The target is bacterial 50S ribosomal protein L19.

Target sequence: MNRELNFKVGDIIKVHQRISEGDKTRIQIFEGAVLSIRGRGENKMFTVRKLVGDIAVERIFPLNSPNIEKILIKGQIKQKVTRSKLYFLRHSLQ

Starting nanobody, numbered sequentially rather than by an antibody scheme: EVQLVESGGGLVQAGGSLRLSCVASGIDIEGTTMAWYRQPPGNERDWVATIDGDVTYYADSVKGRFTVSRDNAKNTLYLQMNSLEPEDTATYYCWDDDNIIWGQGTLVTVSS

This is the structural model for those sequences.
């Protein structure tokens, strides 16, 4: 199933991801700002950035990953950005 | 055959109120993650509000004025829009993330 892209660079999203730990599966939520969306069709990838204390943590997800249970938008960064202004998002999230 | 159908749009004076409805058929929306978006004339579609179960989130531009809610018995998502401003003029769309489906939209025009 191809997930339709309903968020954009600058949105603050929650990515609900299934994680296997041995015999167990649990949901891990990665919440942060969308820095980039790249690729085409079923190969589309997106990057989410958050700060843990002073340390930036970025993760790249395939949009159609079977391990993503859901993606929801909970907010947006305060400044408007274009899709091509990745440096601005990293600066603003510092 | 799965559908979301928005209704309740129209012309309203600034300061007025409207309630939009999004009726789902062919799917059950109970407990799903759903959202409202809007597309102002000549502009990109913008996120307005999210509902995930009973938890709601709002864009800053509508916070305090708009309320998203769900009536599971009617399989319907609502957007109550109060204190409308001309900048709220847009076509409003309903989205269900769990079923990956958009509605067709309903036009809201706010005049001064």
């Amino acid at each position: 199933m191809n997930r339709e892209l309903n968020f954009k660079v600058g949105d603050i999203i929650k990515v609900h991801q299934r994680i296997s730990e041995g015999d167990k599966t649990r949901i891990q939520i990665f919440e942060g700002a969308v820095l980039s969306i790249r690729g085409r069709g079923e190969n589309k990838m997106f990057t989410v950035r958050k700060l843990v204390g002073d340390i930036a943590v970025e993760r790249i997800f395939p949009l159609n990953s079977p391990n993503i249970e859901k993606i929801l938008i909970k907010g947006q960064i305060k400044q408007k950005v274009t899709r091509s202004k990745l440096y601005f998002l990293r600066h603003s999230l510092q | 055959e799965v559908q979301l159908v928005e209704s309740g749009g129209g012309l309203v004076q600034a300061g007025g109120s409207l309630r939009l409805s999004c009726v789902a058929s062919g799917i059950d929306i109970e407990g799903t993650t759903m959202a409202w978006y809007r597309q102002p004339p000549g502009n990109e579609r913008d996120w307005v509000a999210t509902i995930d179960g009973d938890v709601t989130y709002y864009a800053d531009s509508v916070k305090g004025r708009f309320t998203v809610s769900r009536d599971n018995a009617k399989n319907t998502l609502y957007l109550q829009m109060n204190s409308l401003e001309p900048e709220d003029t847009a076509t409003y769309y309903c989205w269900d993330d769990d079923n990956i489906i958009w509605g067709q939209g309903t036009l809201v025009t706010v005049s001064s």

All structures and binding effects here are computed, not measured, and may be mistaken.

## Step 1: T50A

In CDR2, the binder's T50 rests against target L72 and hydrogen-bonds to the backbone of target I73. Does T50A do anything to binding at all?

Result: Yes, it is predicted to weaken it greatly. No reliable bound arrangement emerges, plausibly because alanine lacks the hydroxyl for that bond. The starting design remains the baseline.

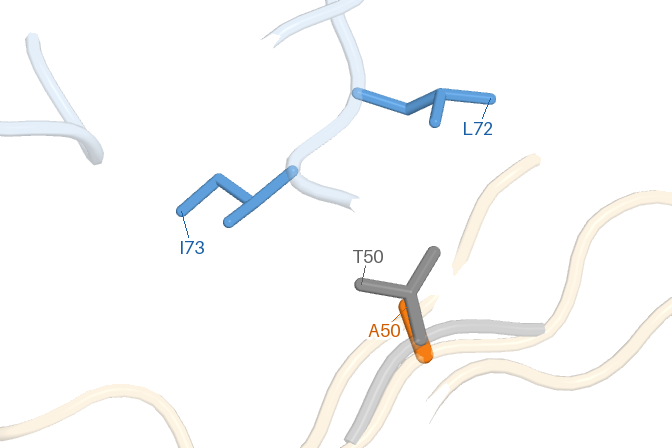
T50A overlaid on the baseline pose, with the old side chain gray, the new one orange, and target L72 and I73 blue. Here and below, any dashes link polar atoms that lie close in one sampled model; the text goes by what most predictions agree on, which may be fewer bonds.

## Step 2: D52S

The binder's D52, also in CDR2, forms a salt bridge with target K70 and contacts L72. If the D52S variant were built, would it outbind the baseline?

Result: Probably not; it is expected to fall far short. Its placement becomes uncertain, suggesting that a short, neutral side chain cannot replace an acid here.

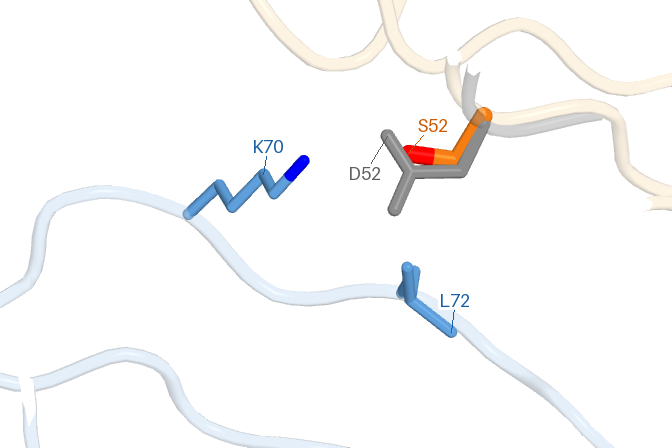
D52S overlaid on the baseline pose, with target K70 and L72.

## Step 3: W95T

The binder's W95, in CDR3, lies against target E4 and N6. Does W95T make the association less stable?

Result: Yes, much less stable in the prediction, with no dependable binding geometry. Threonine probably cannot cover the surface that the broad indole ring does.

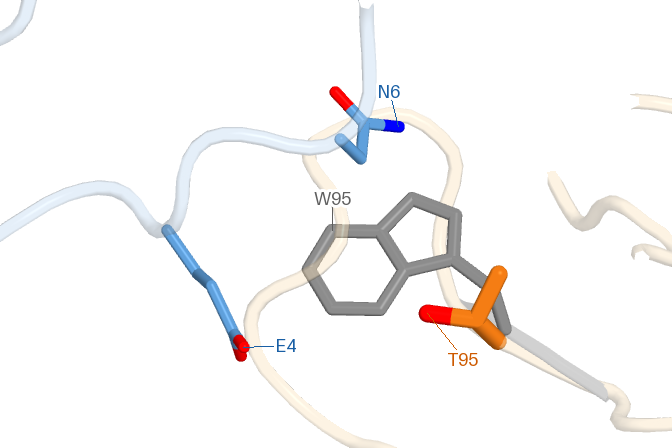
W95T overlaid on the baseline pose, with target E4 and N6.

## Step 4: I100D

In CDR3, the binder's I100 only grazes target R3 and E4. Does I100D make this a better binder?

Result: No, a far worse one by prediction, and it cannot be placed with confidence. A new charge near target E4 may be unwelcome, but such faint contacts do not explain so large a loss.

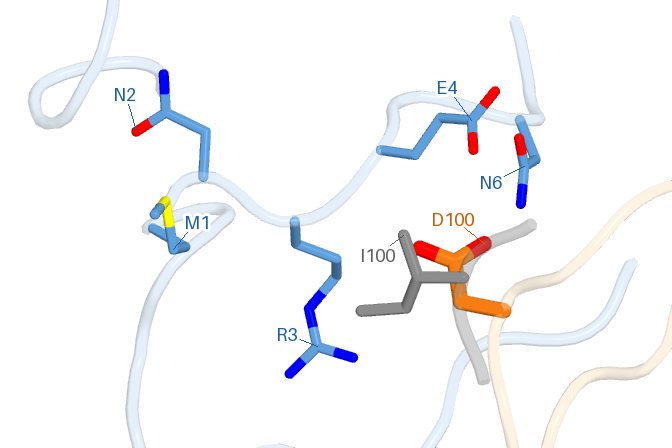
I100D with target residues including R3, E4 and N6.

## Step 5: Y57N

The binder's Y57, in CDR2, leans on target L72 and K74. Would Y57N be a gain or a loss for binding?

Result: A large predicted loss, leaving no well-defined complex. Asparagine likely offers too little surface to the leucine and the lysine's hydrocarbon stem.

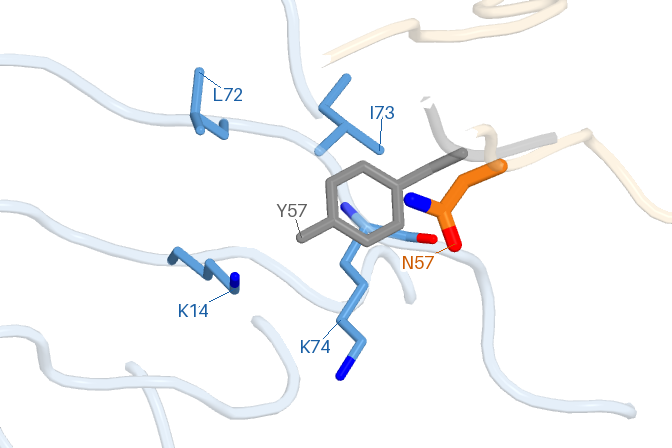
Y57N with target K14, L72, I73 and K74.

## Step 6: D52E

The baseline still has D52, paired with target K70 and touching L72. Does D52E have any effect on binding?

Result: Yes, it strengthens predicted binding. E52 keeps the L72 contact, but now forms a salt bridge with target K14 and a hydrogen bond to H16. Elsewhere, binder Y37 loses a hydrogen bond to target N6. The extra methylene seems to bring new partners within reach while preserving the charge that serine lacks. D52E joins the baseline.

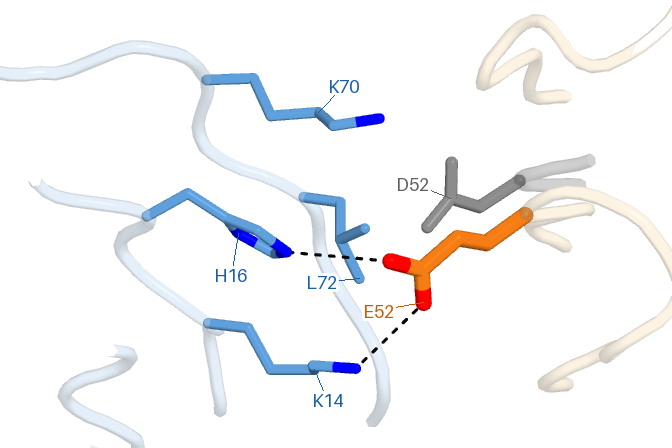
D52E with target K14, H16, K70 and L72.

## Step 7: T33D

In CDR1, the binder's T33 hydrogen-bonds to target K70 and touches L72. Would a T33D variant, once built, beat the baseline?

Result: Most likely, yes, according to the prediction. D33 sits against both residues and makes a salt bridge with K70. Binder D97 gains contact with target L72 as T50 and Y57 lose theirs, and binder W95 parts from target N6. The gain plausibly comes from giving K70 an acidic partner again. T33D is carried forward.

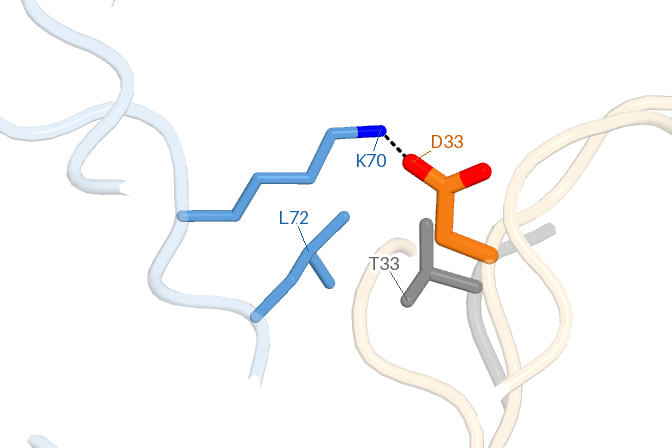
T33D with target K70 and L72.

## Step 8: T50L

The binder's T50 retains its hydrogen bond to the backbone of target I73. Does T50L destabilize the association?

Result: Yes, the modelled association is far less stable. Leucine contacts target L72 and K74 but cannot make that bond, and binder Y37 loses its bond to the backbone of target N6. Added nonpolar contact apparently does not repay these losses.

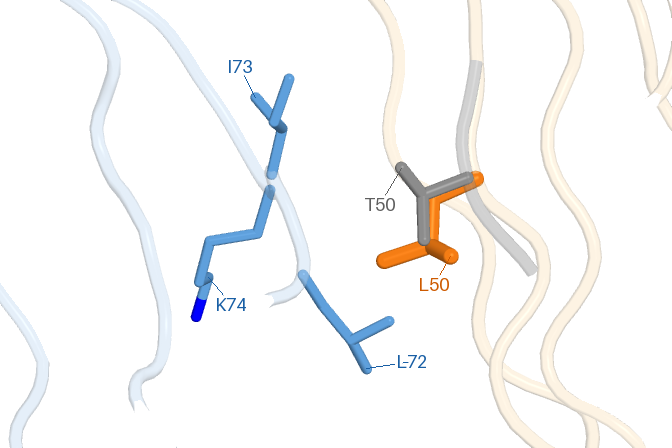
T50L with target L72, I73 and K74.

## Step 9: D97F

The binder's D97, in CDR3, starts out paired with target R3 but in this baseline lies against L72. Does D97F improve the binder?

Result: No, predicted binding is about the same. F97 meets target I71 and L72. Binder W95 gains contact with target E4 and N6, while binder Y37 and W102 lose packing against N6. These changes may cancel out, and D97 stays.

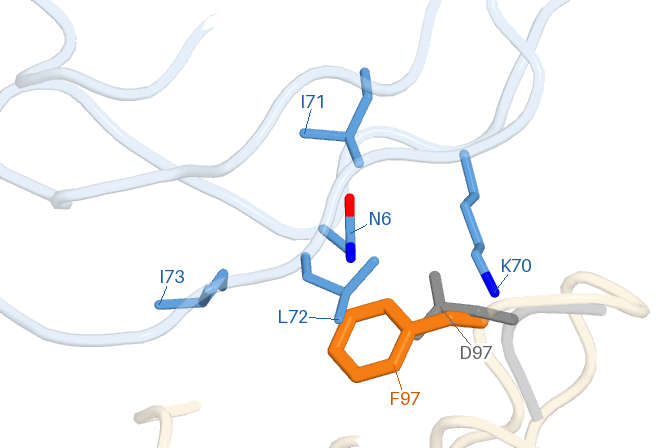
D97F with target residues including N6, I71 and L72.

## Step 10: D33E

The binder's D33 touches target K70 and L72 and pairs with the lysine's charge. Is D33E a gain or a loss?

Result: A large computed loss. E33 keeps the same contacts, and binder Y37 even regains a hydrogen bond to target N6, so the contacts do not account for it. The longer chain may have to strain to reach so close a partner.

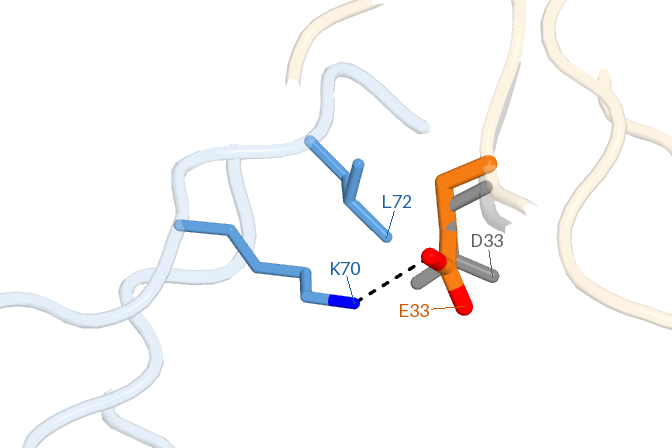
D33E with target K70 and L72.

## Step 11: A59Y

In CDR2, the binder's A59 just brushes target Q76. Does A59Y change binding at all?

Result: Yes, it is predicted to weaken it. Tyrosine settles against Q76, and binder Y37 gains a hydrogen bond to target N6. These additions leave the decline unexplained, though the ring's bulk may carry a cost.

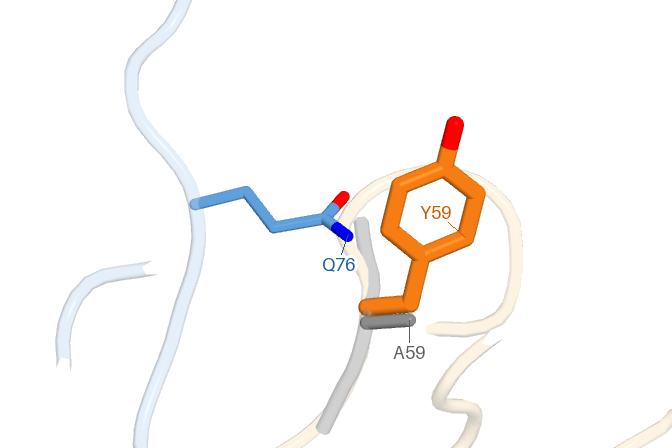
A59Y with target Q76.

## Step 12: T50I

The binder's T50 is still bonded to the backbone of target I73. Assuming T50I were built, would it beat the baseline?

Result: Probably not; it is predicted to trail far behind, with no trustworthy docked position. Isoleucine branches like threonine but has no hydroxyl. Alanine and leucine share that lack, which points to the hydrogen bond as the key feature.

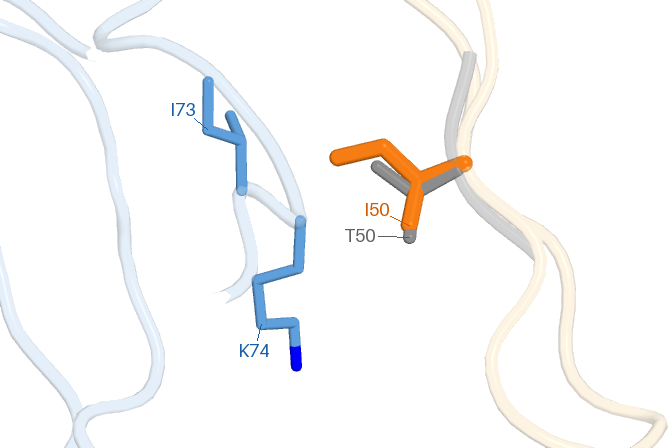
T50I overlaid on the baseline pose, with target I73 and K74.

## Step 13: Y57N

With E52 and D33 in place, the binder's Y57 rests only on target K74. Does Y57N make this complex less stable?

Result: Yes, its computed stability drops sharply. N57 still touches K74, so merely reaching the lysine seems insufficient. The ring's broad face may be what counts.

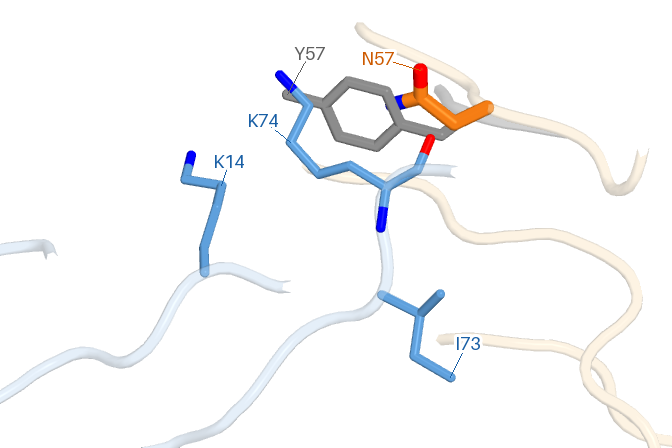
Y57N with target K14, I73 and K74.

## Step 14: D97A

The binder's D97 holds a charged group beside the nonpolar target L72. Does D97A make for a better binder?

Result: Yes, it is predicted to. A97 only skims target K70 and L72, so new contacts do not explain the gain. A small neutral residue may avoid crowding, or the cost of stripping water from a carboxylate. D97A enters the baseline.

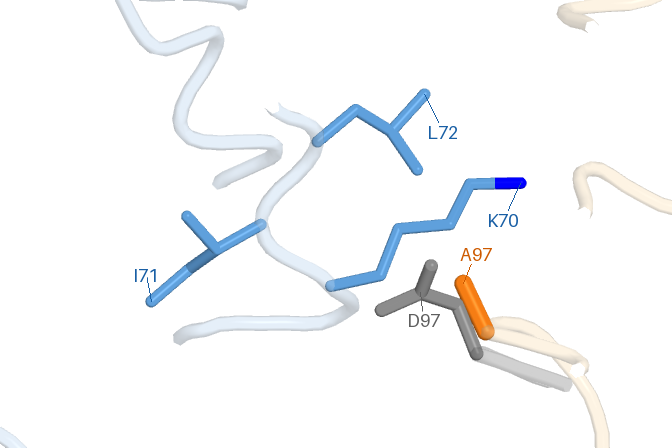
D97A with target K70, I71 and L72.

## Step 15: D28I

The binder's D28, in CDR1, has no lasting contact with the target. Would D28I be a gain or a loss?

Result: Neither one, as modelled. Isoleucine also stays clear of the target, which probably explains the indifference, although binder W102 loses contact with target N6. The baseline keeps D28.

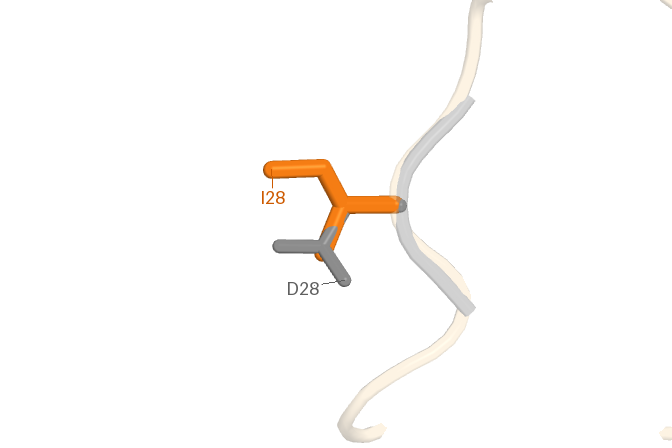
D28I, with no target residue near enough to draw.

## Step 16: D54S

In CDR2, the binder's D54 makes no consistent target contact. Does D54S do anything to binding?

Result: Not really; it is predicted to be neutral. Serine does not engage the target either, suggesting that this charge matters little without a partner. The substitution is not kept.

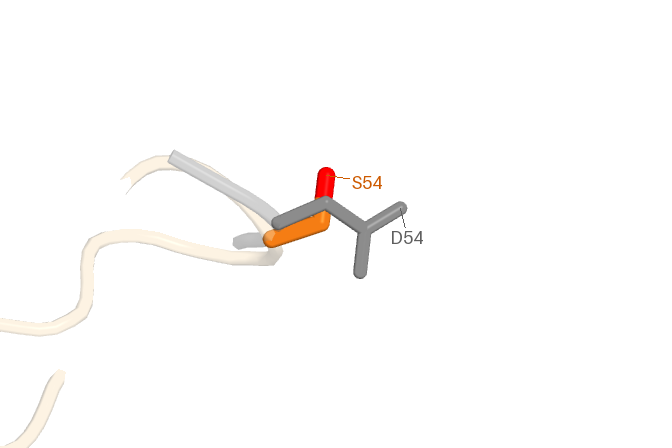
D54S, with no target residue close enough to show.

## Step 17: Y57E

The binder's Y57 lies along the positively charged target K74. If built, would Y57E outdo the baseline?

Result: Probably not; its expected binding is far weaker. E57 touches K74 without forming a salt bridge. Binder E52 loses packing against target K14, while binder W95 gains contact with target N6. Opposite charge appears to be a poor substitute for the ring.

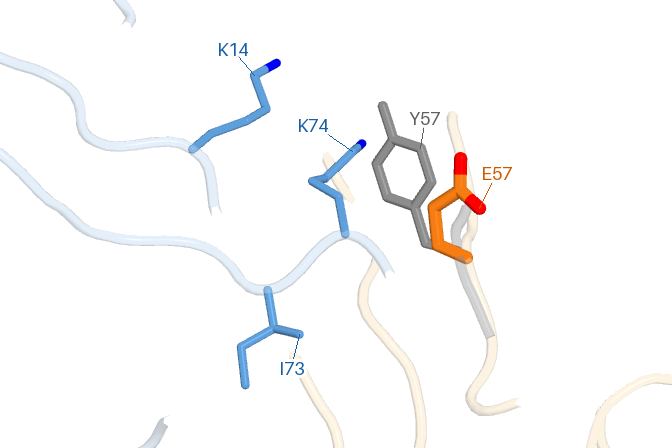
Y57E with target K14, I73 and K74.

## Step 18: A97L

The binder's A97 makes only glancing contact with target K70 and L72. Does A97L make the association less stable?

Result: Yes, predicted stability falls. Binder L97 and T50 both meet target L72, and binder D60 gains a backbone hydrogen bond with target Q76, but binder D33 loses its L72 contact. Bulk here may disturb D33. Since phenylalanine only ties with aspartate, alanine's advantage seems to involve small size and not just loss of charge.

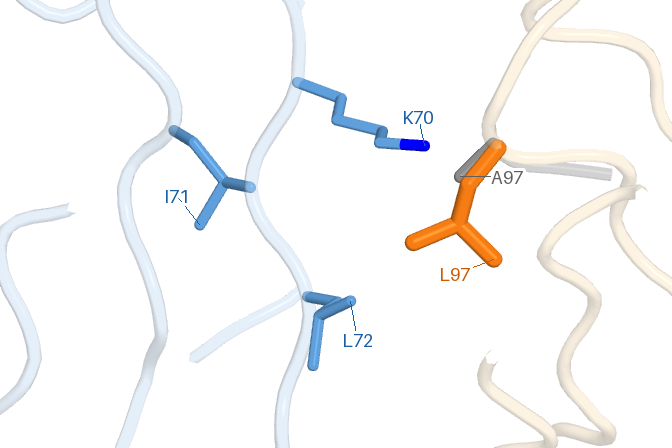
A97L with target K70, I71 and L72.

## Step 19: Y57L

The binder's Y57 presents its ring to target K74. Does the aliphatic substitution Y57L make a better binder?

Result: No, a much worse one in the prediction. Leucine still contacts K74, but binder E52 loses packing against target K14. With asparagine and glutamate also faring poorly, tyrosine's flat shape, or perhaps its hydroxyl, seems to matter more than hydrophobicity alone.

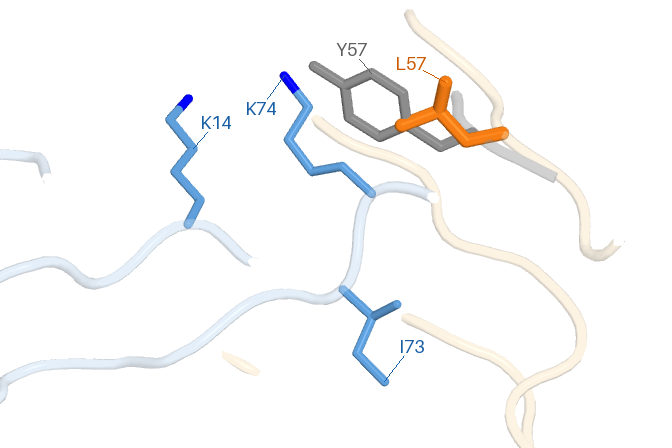
Y57L with target K14, I73 and K74.

## What the predictions favor

The best design carries T33D, D52E and D97A, and is predicted to bind far better than the start, with a confidently modelled interface.

Final sequence: EVQLVESGGGLVQAGGSLRLSCVASGIDIEGTDMAWYRQPPGNERDWVATIEGDVTYYADSVKGRFTVSRDNAKNTLYLQMNSLEPEDTATYYCWDADNIIWGQGTLVTVSS

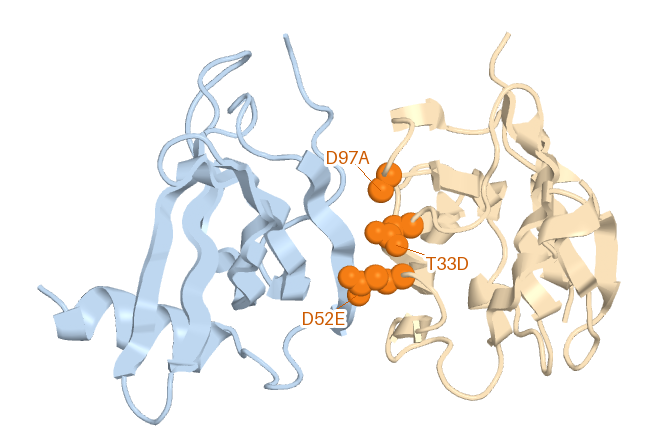
The final complex, with the target pale blue, the binder pale orange and the side chains that differ from the start as orange spheres.

The predictions favor acids of matched length facing the lysines on the target's strands: aspartate at binder position 33 for target K70, and glutamate at 52 for target K14, both also touching L72. They favor threonine at binder position 50, bonded to the backbone of target I73, and tyrosine at 57 against target K74. In CDR3, they prefer a small alanine at 97 and retention of W95 and I100, although neither of those two is a main contact in the final model.

Several untested positions also carry the modelled interface. In the binder's framework, W47 covers target I73 through Q76, Y37 engages target N6 and I73, and W102 meets target E4 and N6. Binder R45, D46 and D98 form salt bridges with target E4, K8 and K70, respectively.

The substitutions tried at binder positions 28 and 54 make little predicted difference. What the predictions disfavor is losing the hydroxyl at 50, the acid at 52 or the ring at 57 or 95, lengthening the acid at 33, placing aspartate at 100, and adding bulk to the alanines at 59 and 97.